The target is a VOC domain-containing protein: MTEQSVQTPIATFDLTVLDTAEPRKLAEFYCAVLGWRIEDASDDWITIRGSGGAGLAFQLAPDHVPPTWPDREVPQQSHLDLNVPNLDVGEQRVVALGARPTGIPGGDSTFRVFLDPSGHPFCLCLNAG

The starting binder is a nanobody, numbered sequentially rather than by an antibody scheme: EVQLVESGGGVVQPGGSLRLSCAASGFTVGNANMYWYRQAAGIERELIASINHLGTIEYVKSVKGRFTISRDNSENTMYLQMNSLRAEDTGLYYCATEIVNRVYLTVEDHWGQGTLVTVSS

Modelled complex:
């Protein structure tokens, strides 16, 4: 009996792209939050990357309309989850960098929702035990 | 889990005072949007006071100047000081907060069970 061959991946993951009217402002925010650095930058595109190879990029969208979450007029469709060891310290630090807290905790108190400087919702999530 | 427990309701004469408490667990009141509602018989709940996560306080006109919302983060408790009470202030008083359901990332109100305030003339 012959075993079927293992399928080779079609692609490898590179990075996630966020639309923003202000690519440099948003890139500097996430560099500060994640401890990443700008890898590539132009007027309409900036890539940031961590030492482990994970990446984000910020694509100029001059007419970007941020989600209105929790309102549904412009619904949120995707978001970043970022791990922190302490939600209170994490909140203080991202707010100092320009994030806006929403004041809406998770039902199990393990995450909080913020808006980044371009209005994308993102979560700070307590490191799971 | 998130829990809200109101206390401090009772019977008081017009012009009197009461202090309501909303003891919270499962989150930090100082980091949350917090609300007081009241419900008179036969009427829908109405928002009467709020303190948001940034500390901004708002009151409806009917209670402004008479009621004071506050919170004590060391006790994880929100308060409503009610002065110069009137017959129309009679009702069931609820504290509430907003909770995110991670499965759908929707926002739902979470309520206490309420505390009864009766202003008898």
């Amino acid at each position: 009996m012959t075993e079927q061959s293992v399928q080779t991946p079609i692609a490898t993951f590179d990075l996630t792209v966020l639309d923003t009217a202000e690519p440099r402002k948003l890139a500097e925010f996430y560099c500060a939050v994640l401890g990443w650095r700008i890898e590539d930058a132009s007027d309409d595109w900036i890539t940031i990357r961590g030492s482990g190879g994970a990446g984000l990029a910020f694509q100029l969208a001059p007419d970007h309309v941020p989600p209105t979450w929790p309102d549904r007029e412009v619904p949120q469709q995707s978001h970043l989850d970022l791990n922190v060891p302490n939600l209170d310290v994490g909140e203080q630090r991202v707010v100092a960098l320009g994030a806006r807290p929403t004041g809406i905790p998770g039902g199990d108190s393990t995450f909080r929702v913020f808006l980044d400087p371009s209005g994308h919702p993102f979560c700070l999530c307590l490191n799971a035990g | 889990e998130v829990q809200l427990v109101e206390s401090g309701g009772g019977v008081v004469q017009p012009g009197g005072s009461l202090r309501l408490s909303c003891a919270a667990s499962g989150f930090t009141v100082g980091n949350a949007n917090m609300y007081w509602y009241r419900q008179a018989a036969g009427i829908e709940r109405e928002l009467i006071a709020s303190i948001n996560h940034l500390g901004t306080i708002e009151y409806v006109k009917s209670v402004k100047g008479r009621f004071t919302i506050s919170r004590d983060n060391s006790e994880n408790t929100m308060y409503l000081q009610m002065n110069s009470l009137r017959a129309e202030d009679t009702g069931l008083y609820y504290c509430a907060t907003e909770i995110v359901n991670r499965v759908y990332l929707t926002v739902e109100d979470h309520w206490g069970q309420g505390t009864l305030v009766t202003v008898s003339s």

The site centres on the target loop from Pro101 to Ser109, with Trp69, Pro70, His79 and the strand residue Phe111 nearby. The binder's CDR1 and CDR2 lie along that loop, while CDR3 covers a largely hydrophobic patch around target Trp69 and Ile104. All structures and outcomes here are computed, and none is measured.

Step 1 makes Ala32→Tyr and Glu98→Thr in the binder. Ala32 grazes target Gly103, and Glu98 rests against target Ile104. Relative to the starting design, the pair is predicted to weaken the association. No reliable pose emerges, though tyrosine may be too bulky so near the loop.

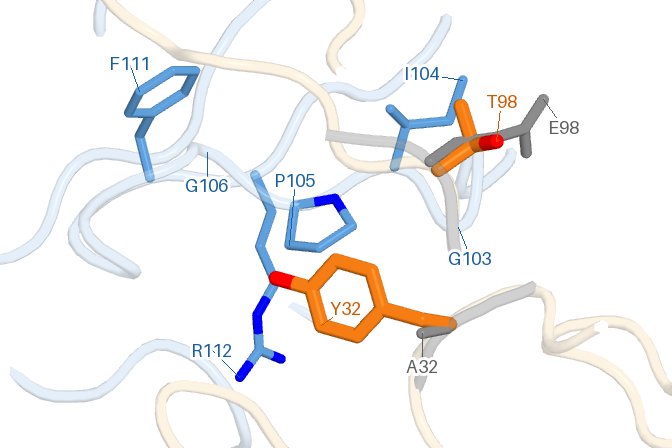
Ala32→Tyr and Glu98→Thr are overlaid on the earlier pose near target Gly103 and Ile104, with old side chains gray, new ones orange and target residues blue. Throughout, dashed lines are the polar contacts of just the one model drawn; only those that persist from model to model count as bonds in the text.

Step 2 tries His53→Lys and Val107→Pro. His53 hydrogen-bonds to the backbone of target Pro101, and Val107 touches target Trp69, Pro70 and Ile104. With these substitutions, predicted binding goes down. The binder cannot be placed with confidence; proline could distort CDR3, or lysine could forfeit histidine's fit.

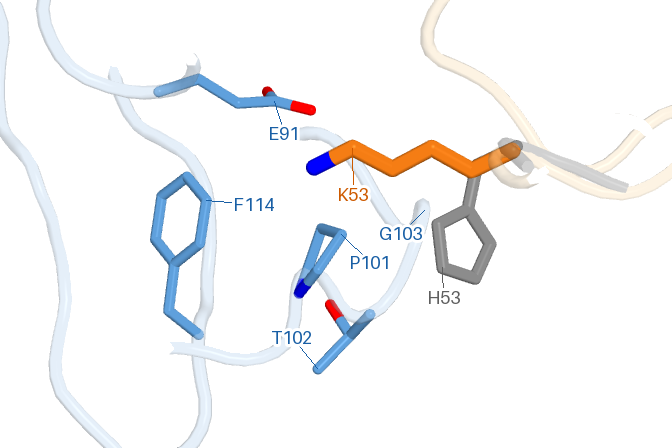
His53→Lys is overlaid on the earlier pose beside target Pro101, Thr102 and Gly103.

Step 3 pairs His53→Lys with Ala32→Ser, changing two residues that border target Gly103. This appears to compromise modelled binding, and the pose is uncertain. Lysine's recurrence casts suspicion on it without isolating its effect.

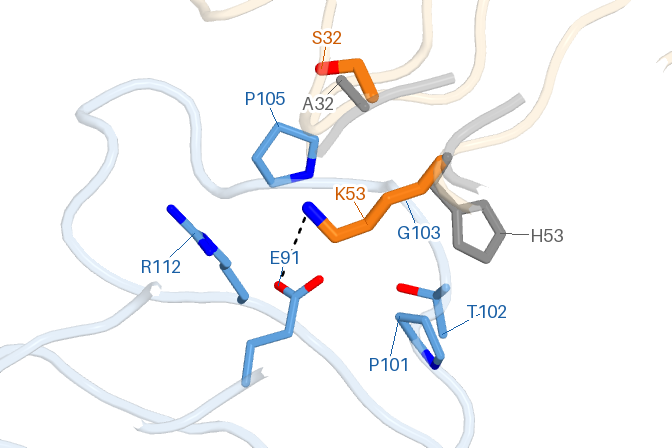
His53→Lys and Ala32→Ser appear with target Pro101, Gly103 and Pro105.

Step 4 makes Asn33→Leu and Val100→Met. Asn33 hydrogen-bonds to the target loop's backbone, while Val100 sits among target Trp69, Ile104, Pro105 and Phe111. The expected effect is weaker binding. No dependable pose results, but leucine cannot form side-chain hydrogen bonds, and methionine may be too long.

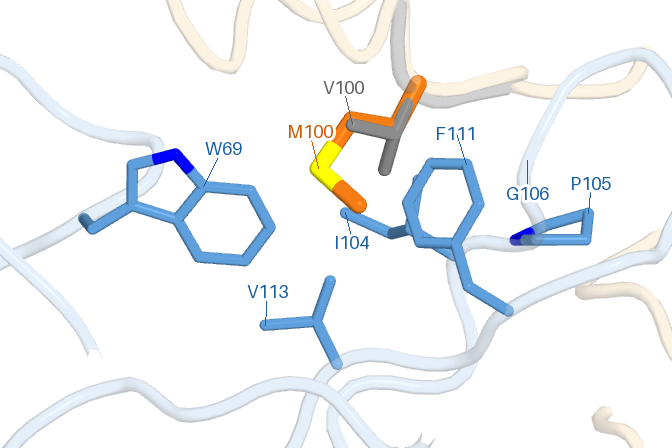
Val100→Met appears among target Trp69, Ile104 and Phe111.

Step 5 combines Asn31→Phe with Glu98→Asp. Asn31 brushes target Asp88, Glu91, Gly103 and Arg112, and Glu98 meets target Ile104. Interaction is predicted to be disfavoured, so the starting design remains the running best. The geometry is unresolved, although phenylalanine may suit those charged neighbours poorly.

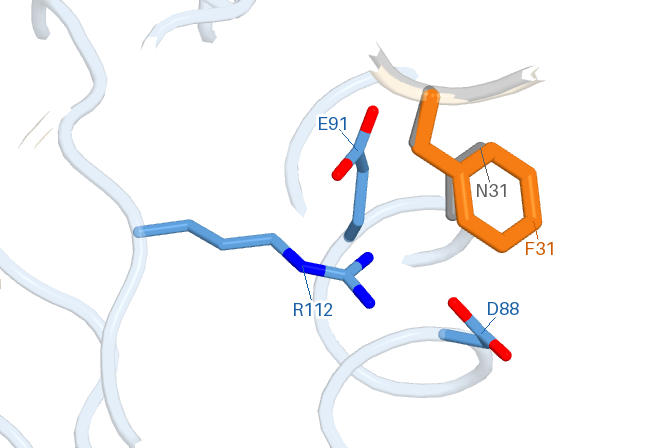
Asn31→Phe is overlaid on the earlier pose near target Asp88, Glu91 and Arg112.

Step 6 makes His53→Tyr and Ile99→Phe. His53 lies along target Pro101 to Gly103, and Ile99 skims target Ile104 to Gly107. This form is predicted to grip much more tightly and becomes the running best. Tyr53 hydrogen-bonds to Glu91 on a target helix and lies against Gly103, Pro105 and Arg112, while Phe99 meets target Gly107.

The pose also shifts. Binder Asn31 takes over from Gly26 in hydrogen-bonding to target Ser109, binder Phe27 leaves target Pro105, and binder Asn33 bonds to target Gly103 through its side chain instead of its backbone. Tyrosine's reach from loop to helix plausibly helps, though Phe99 may share the credit.

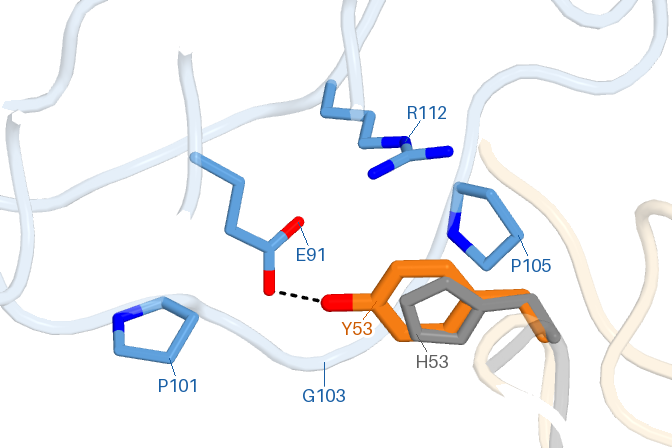
His53→Tyr appears with target Glu91, Pro105 and Arg112, the old binder overlaid on the new pose.

Step 7 tries Tyr53→His and Arg102→Ile. Tyr53 bonds to target Glu91, and Arg102 leans on target Phe111. Relative to the running best, the computed association weakens sharply. There is no trustworthy pose, but histidine may fall short of the glutamate.

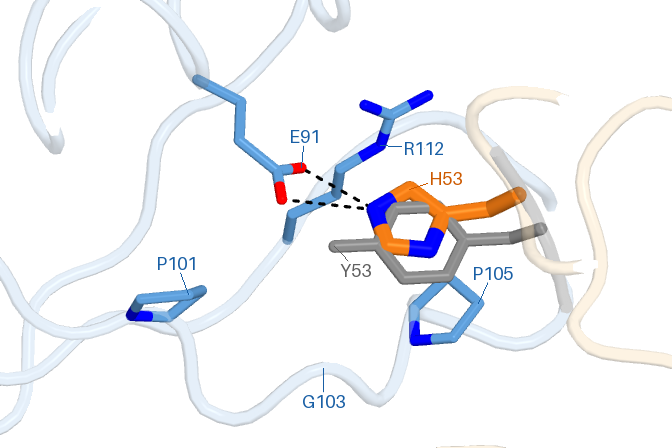
Tyr53→His appears beside target Glu91, Pro105 and Arg112.

Step 8 alters the same contacts with Tyr53→Thr and Arg102→Trp. Predicted binding goes far down, and the binder finds no clear placement. Threonine is probably too short to span loop and helix, and tryptophan may add crowding.

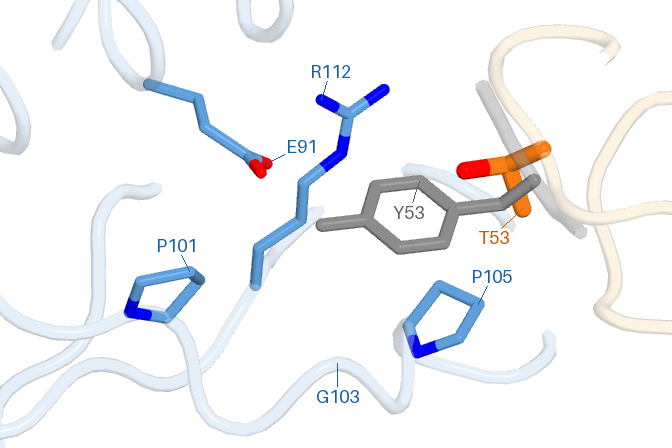
Tyr53→Thr is overlaid on the earlier pose near target Glu91 and Pro105.

Step 9 makes Tyr53→His and Phe99→Asn, replacing the rings that meet target Glu91 and Gly107, respectively. This appears to compromise modelled binding severely. Without a settled pose, lost aromatic packing is only a plausible cause.

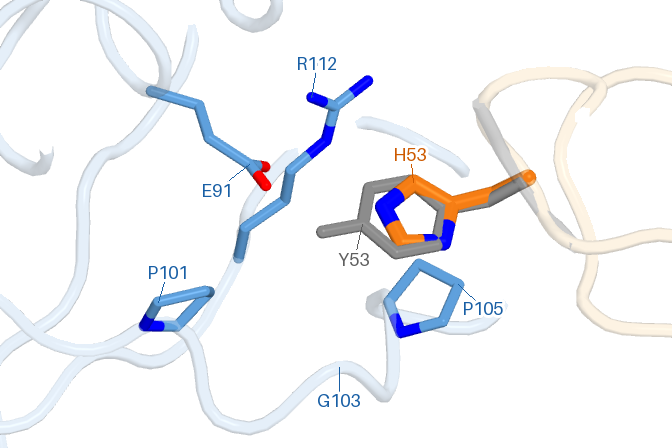
Tyr53→His is overlaid on the earlier pose near target Glu91 and Gly103.

Step 10 makes Glu98→Arg and Asn101→Thr in CDR3. Glu98 rests on target Ile104, while Asn101 has no lasting contact. The expected effect is stronger binding, and both substitutions carry forward. Arg98 only grazes target Ile104 and Pro105, and Thr101 brushes target Phe111. Elsewhere, binder Asn33 gains packing with target Pro105, and binder Leu105 with target Cys123, so the benefit may be an indirect settling of the loops.

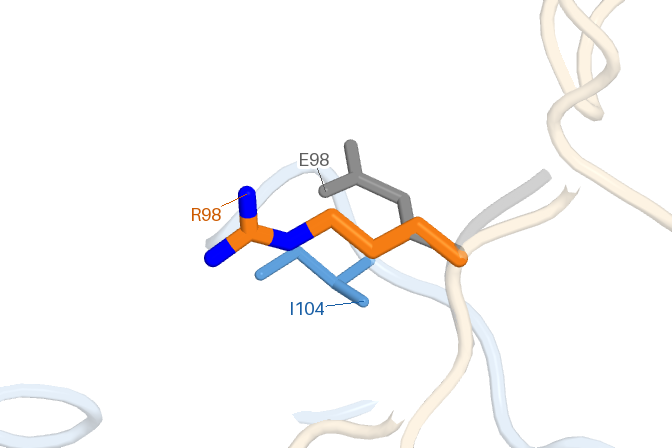
Glu98→Arg appears beside target Ile104.

Step 11 tries Asn31→Leu and Tyr104→Gly. Asn31 touches and hydrogen-bonds to target Ser109, while Tyr104 makes no consistent contact. Interaction is predicted to be favoured, and this becomes the running best. Leu31 still touches the serine without the hydrogen bond, and Gly104 just reaches target Gln76. These contacts do not explain the gain, although glycine might ease a turn in CDR3.

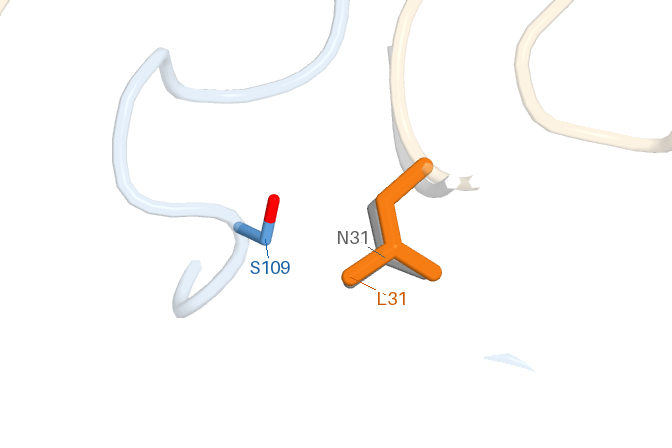
Asn31→Leu appears beside target Ser109.

Step 12 makes Asn33→Tyr and Phe99→Leu. Asn33 bonds to the backbone of target Gly103 and touches Pro105, while Phe99 covers target Gly107. This form is predicted to grip far less tightly, and its pose is unclear. As with leucine earlier, position 33 may miss a small polar side chain.

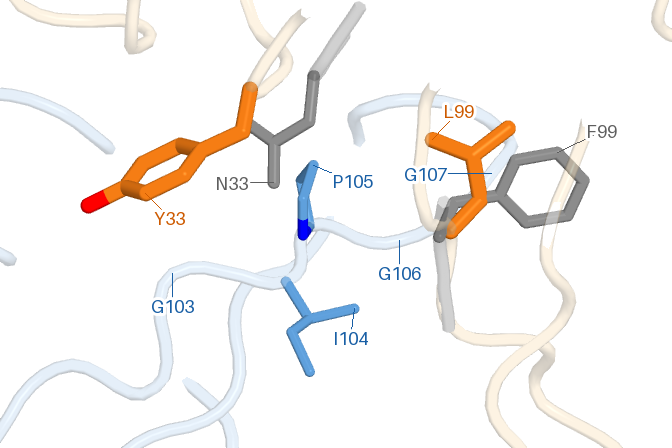
Asn33→Tyr and Phe99→Leu appear along target Gly103 to Gly107.

Step 13 tries Val100→Leu and Val107→Phe. Both valines touch target Trp69 and Ile104, and Val100 also pairs its backbone with target Pro105 and Gly107. Relative to the running best, the predicted association weakens greatly. Leu100 loses the bond to target Gly107 and the packing against Pro105, Phe107 loses target Trp69, and binder Asn33 slips off target Pro105. Larger side chains probably unseat CDR3, despite new contacts from binder Arg98 and Phe99.

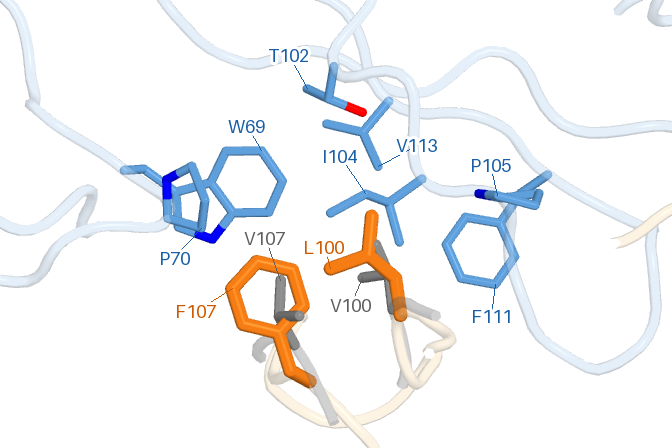
Val100→Leu and Val107→Phe appear among target Trp69, Pro70, Ile104 and Phe111.

Step 14 makes Val100→Tyr and Leu105→Val. Val100 fills the hydrophobic patch, while Leu105 touches target Trp69, His79, Val113 and Cys123. Predicted binding drops steeply, with no reliable pose. Tyrosine likely overfills one space, and valine may underfill the other.

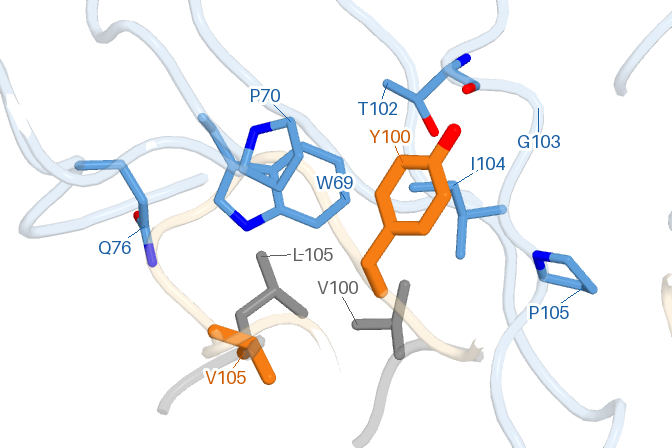
Val100→Tyr and Leu105→Val are overlaid on the earlier pose near target Trp69, Ile104 and Pro105.

Step 15 pairs Tyr53→His with Leu54→Asn. Tyr53 engages target Glu91 and Arg112, which Leu54 only brushes. The pair appears to compromise computed binding heavily. His53 keeps target Gly103 and Pro105 but loses Glu91 and Arg112, and Asn54 makes no stable contact. Since Leu54 touches so little, losing tyrosine is the likelier cause.

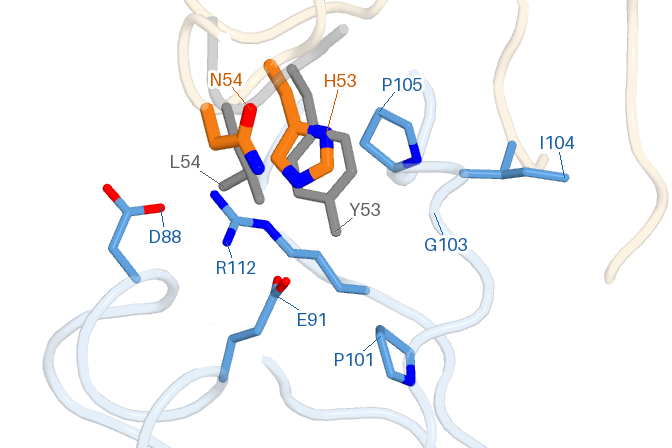
Tyr53→His and Leu54→Asn appear with target Asp88, Glu91, Pro105 and Arg112.

Step 16 makes Phe27→Gln and Tyr53→Glu. Phe27 skims target Gly107, and Tyr53 bridges the target's loop and helix. The expected effect is much weaker binding. Gln27 keeps the light contact, while Glu53 touches target Pro105 and forms a salt bridge with Arg112 but loses Glu91 and Gly103. The charge pair apparently cannot replace the ring and hydroxyl, and target Glu91 may repel the new carboxylate.

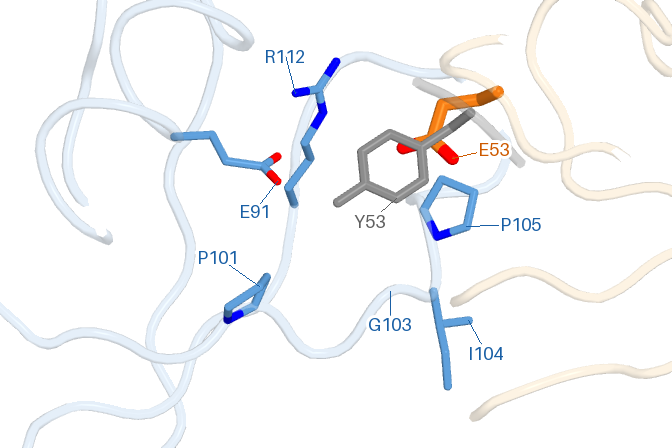
Tyr53→Glu appears with target Glu91, Pro105 and Arg112.

Step 17 tries Tyr53→Lys and Arg98→Ile. Tyr53 bonds to target Glu91, and Arg98 grazes target Ile104 and Pro105. Interaction is predicted to be strongly disfavoured, and the placement is uncertain. Lysine could complement the glutamate's charge, but probably lacks the flat surface this spot needs.

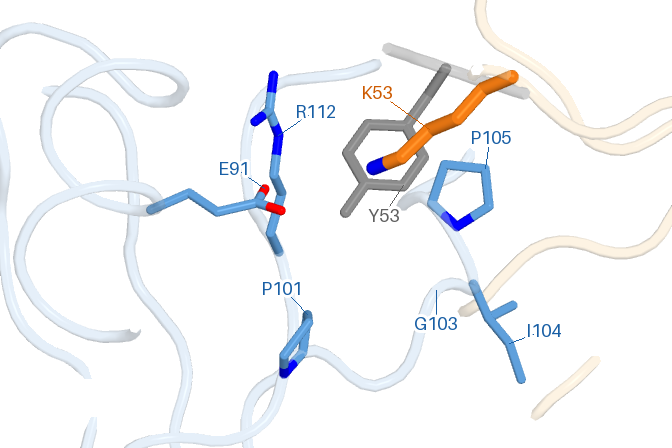
Tyr53→Lys appears with target Glu91, Gly103 and Arg112.

The best design overall comes from step 11 and is predicted to bind far better than the start. It carries Asn31→Leu, His53→Tyr, Glu98→Arg, Ile99→Phe, Asn101→Thr and Tyr104→Gly.

Its sequence is: EVQLVESGGGVVQPGGSLRLSCAASGFTVGLANMYWYRQAAGIERELIASINYLGTIEYVKSVKGRFTISRDNSENTMYLQMNSLRAEDTGLYYCATRFVTRVGLTVEDHWGQGTLVTVSS

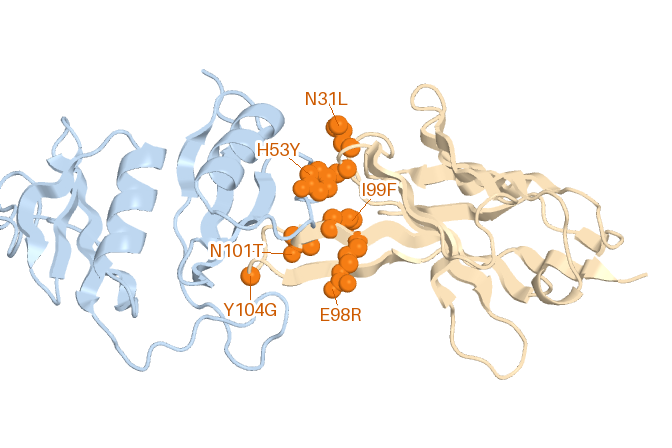
The final complex shows the target in pale blue and the binder in pale orange, with side chains that differ from the start as orange spheres.

The predictions favour a binder that holds the target's Pro101 to Ser109 loop and the surfaces flanking it. On one flank, they favour tyrosine at binder position 53, with its ring against the loop and its hydroxyl reaching target Glu91. On the other, they favour the aliphatic Val100, Leu105 and Val107 of CDR3 around target Trp69, with Val100 close enough to pair backbones with the loop. Small, polar Asn33 on the binder adds a hydrogen bond, while binder Leu31, Phe99 and Arg102 cover target Ser109, Gly107 and Phe111, respectively. Binder Arg98, Thr101 and Gly104 accompany predicted gains despite little contact, so the interface's edge is worth varying.

Because every substitution comes paired, these single-position preferences remain inferences. Within that limit, the predictions argue against shorter or charged replacements for binder Tyr53, leucine or tyrosine at 33, shrinking Leu105, proline or phenylalanine at 107, and anything bulkier than valine at 100.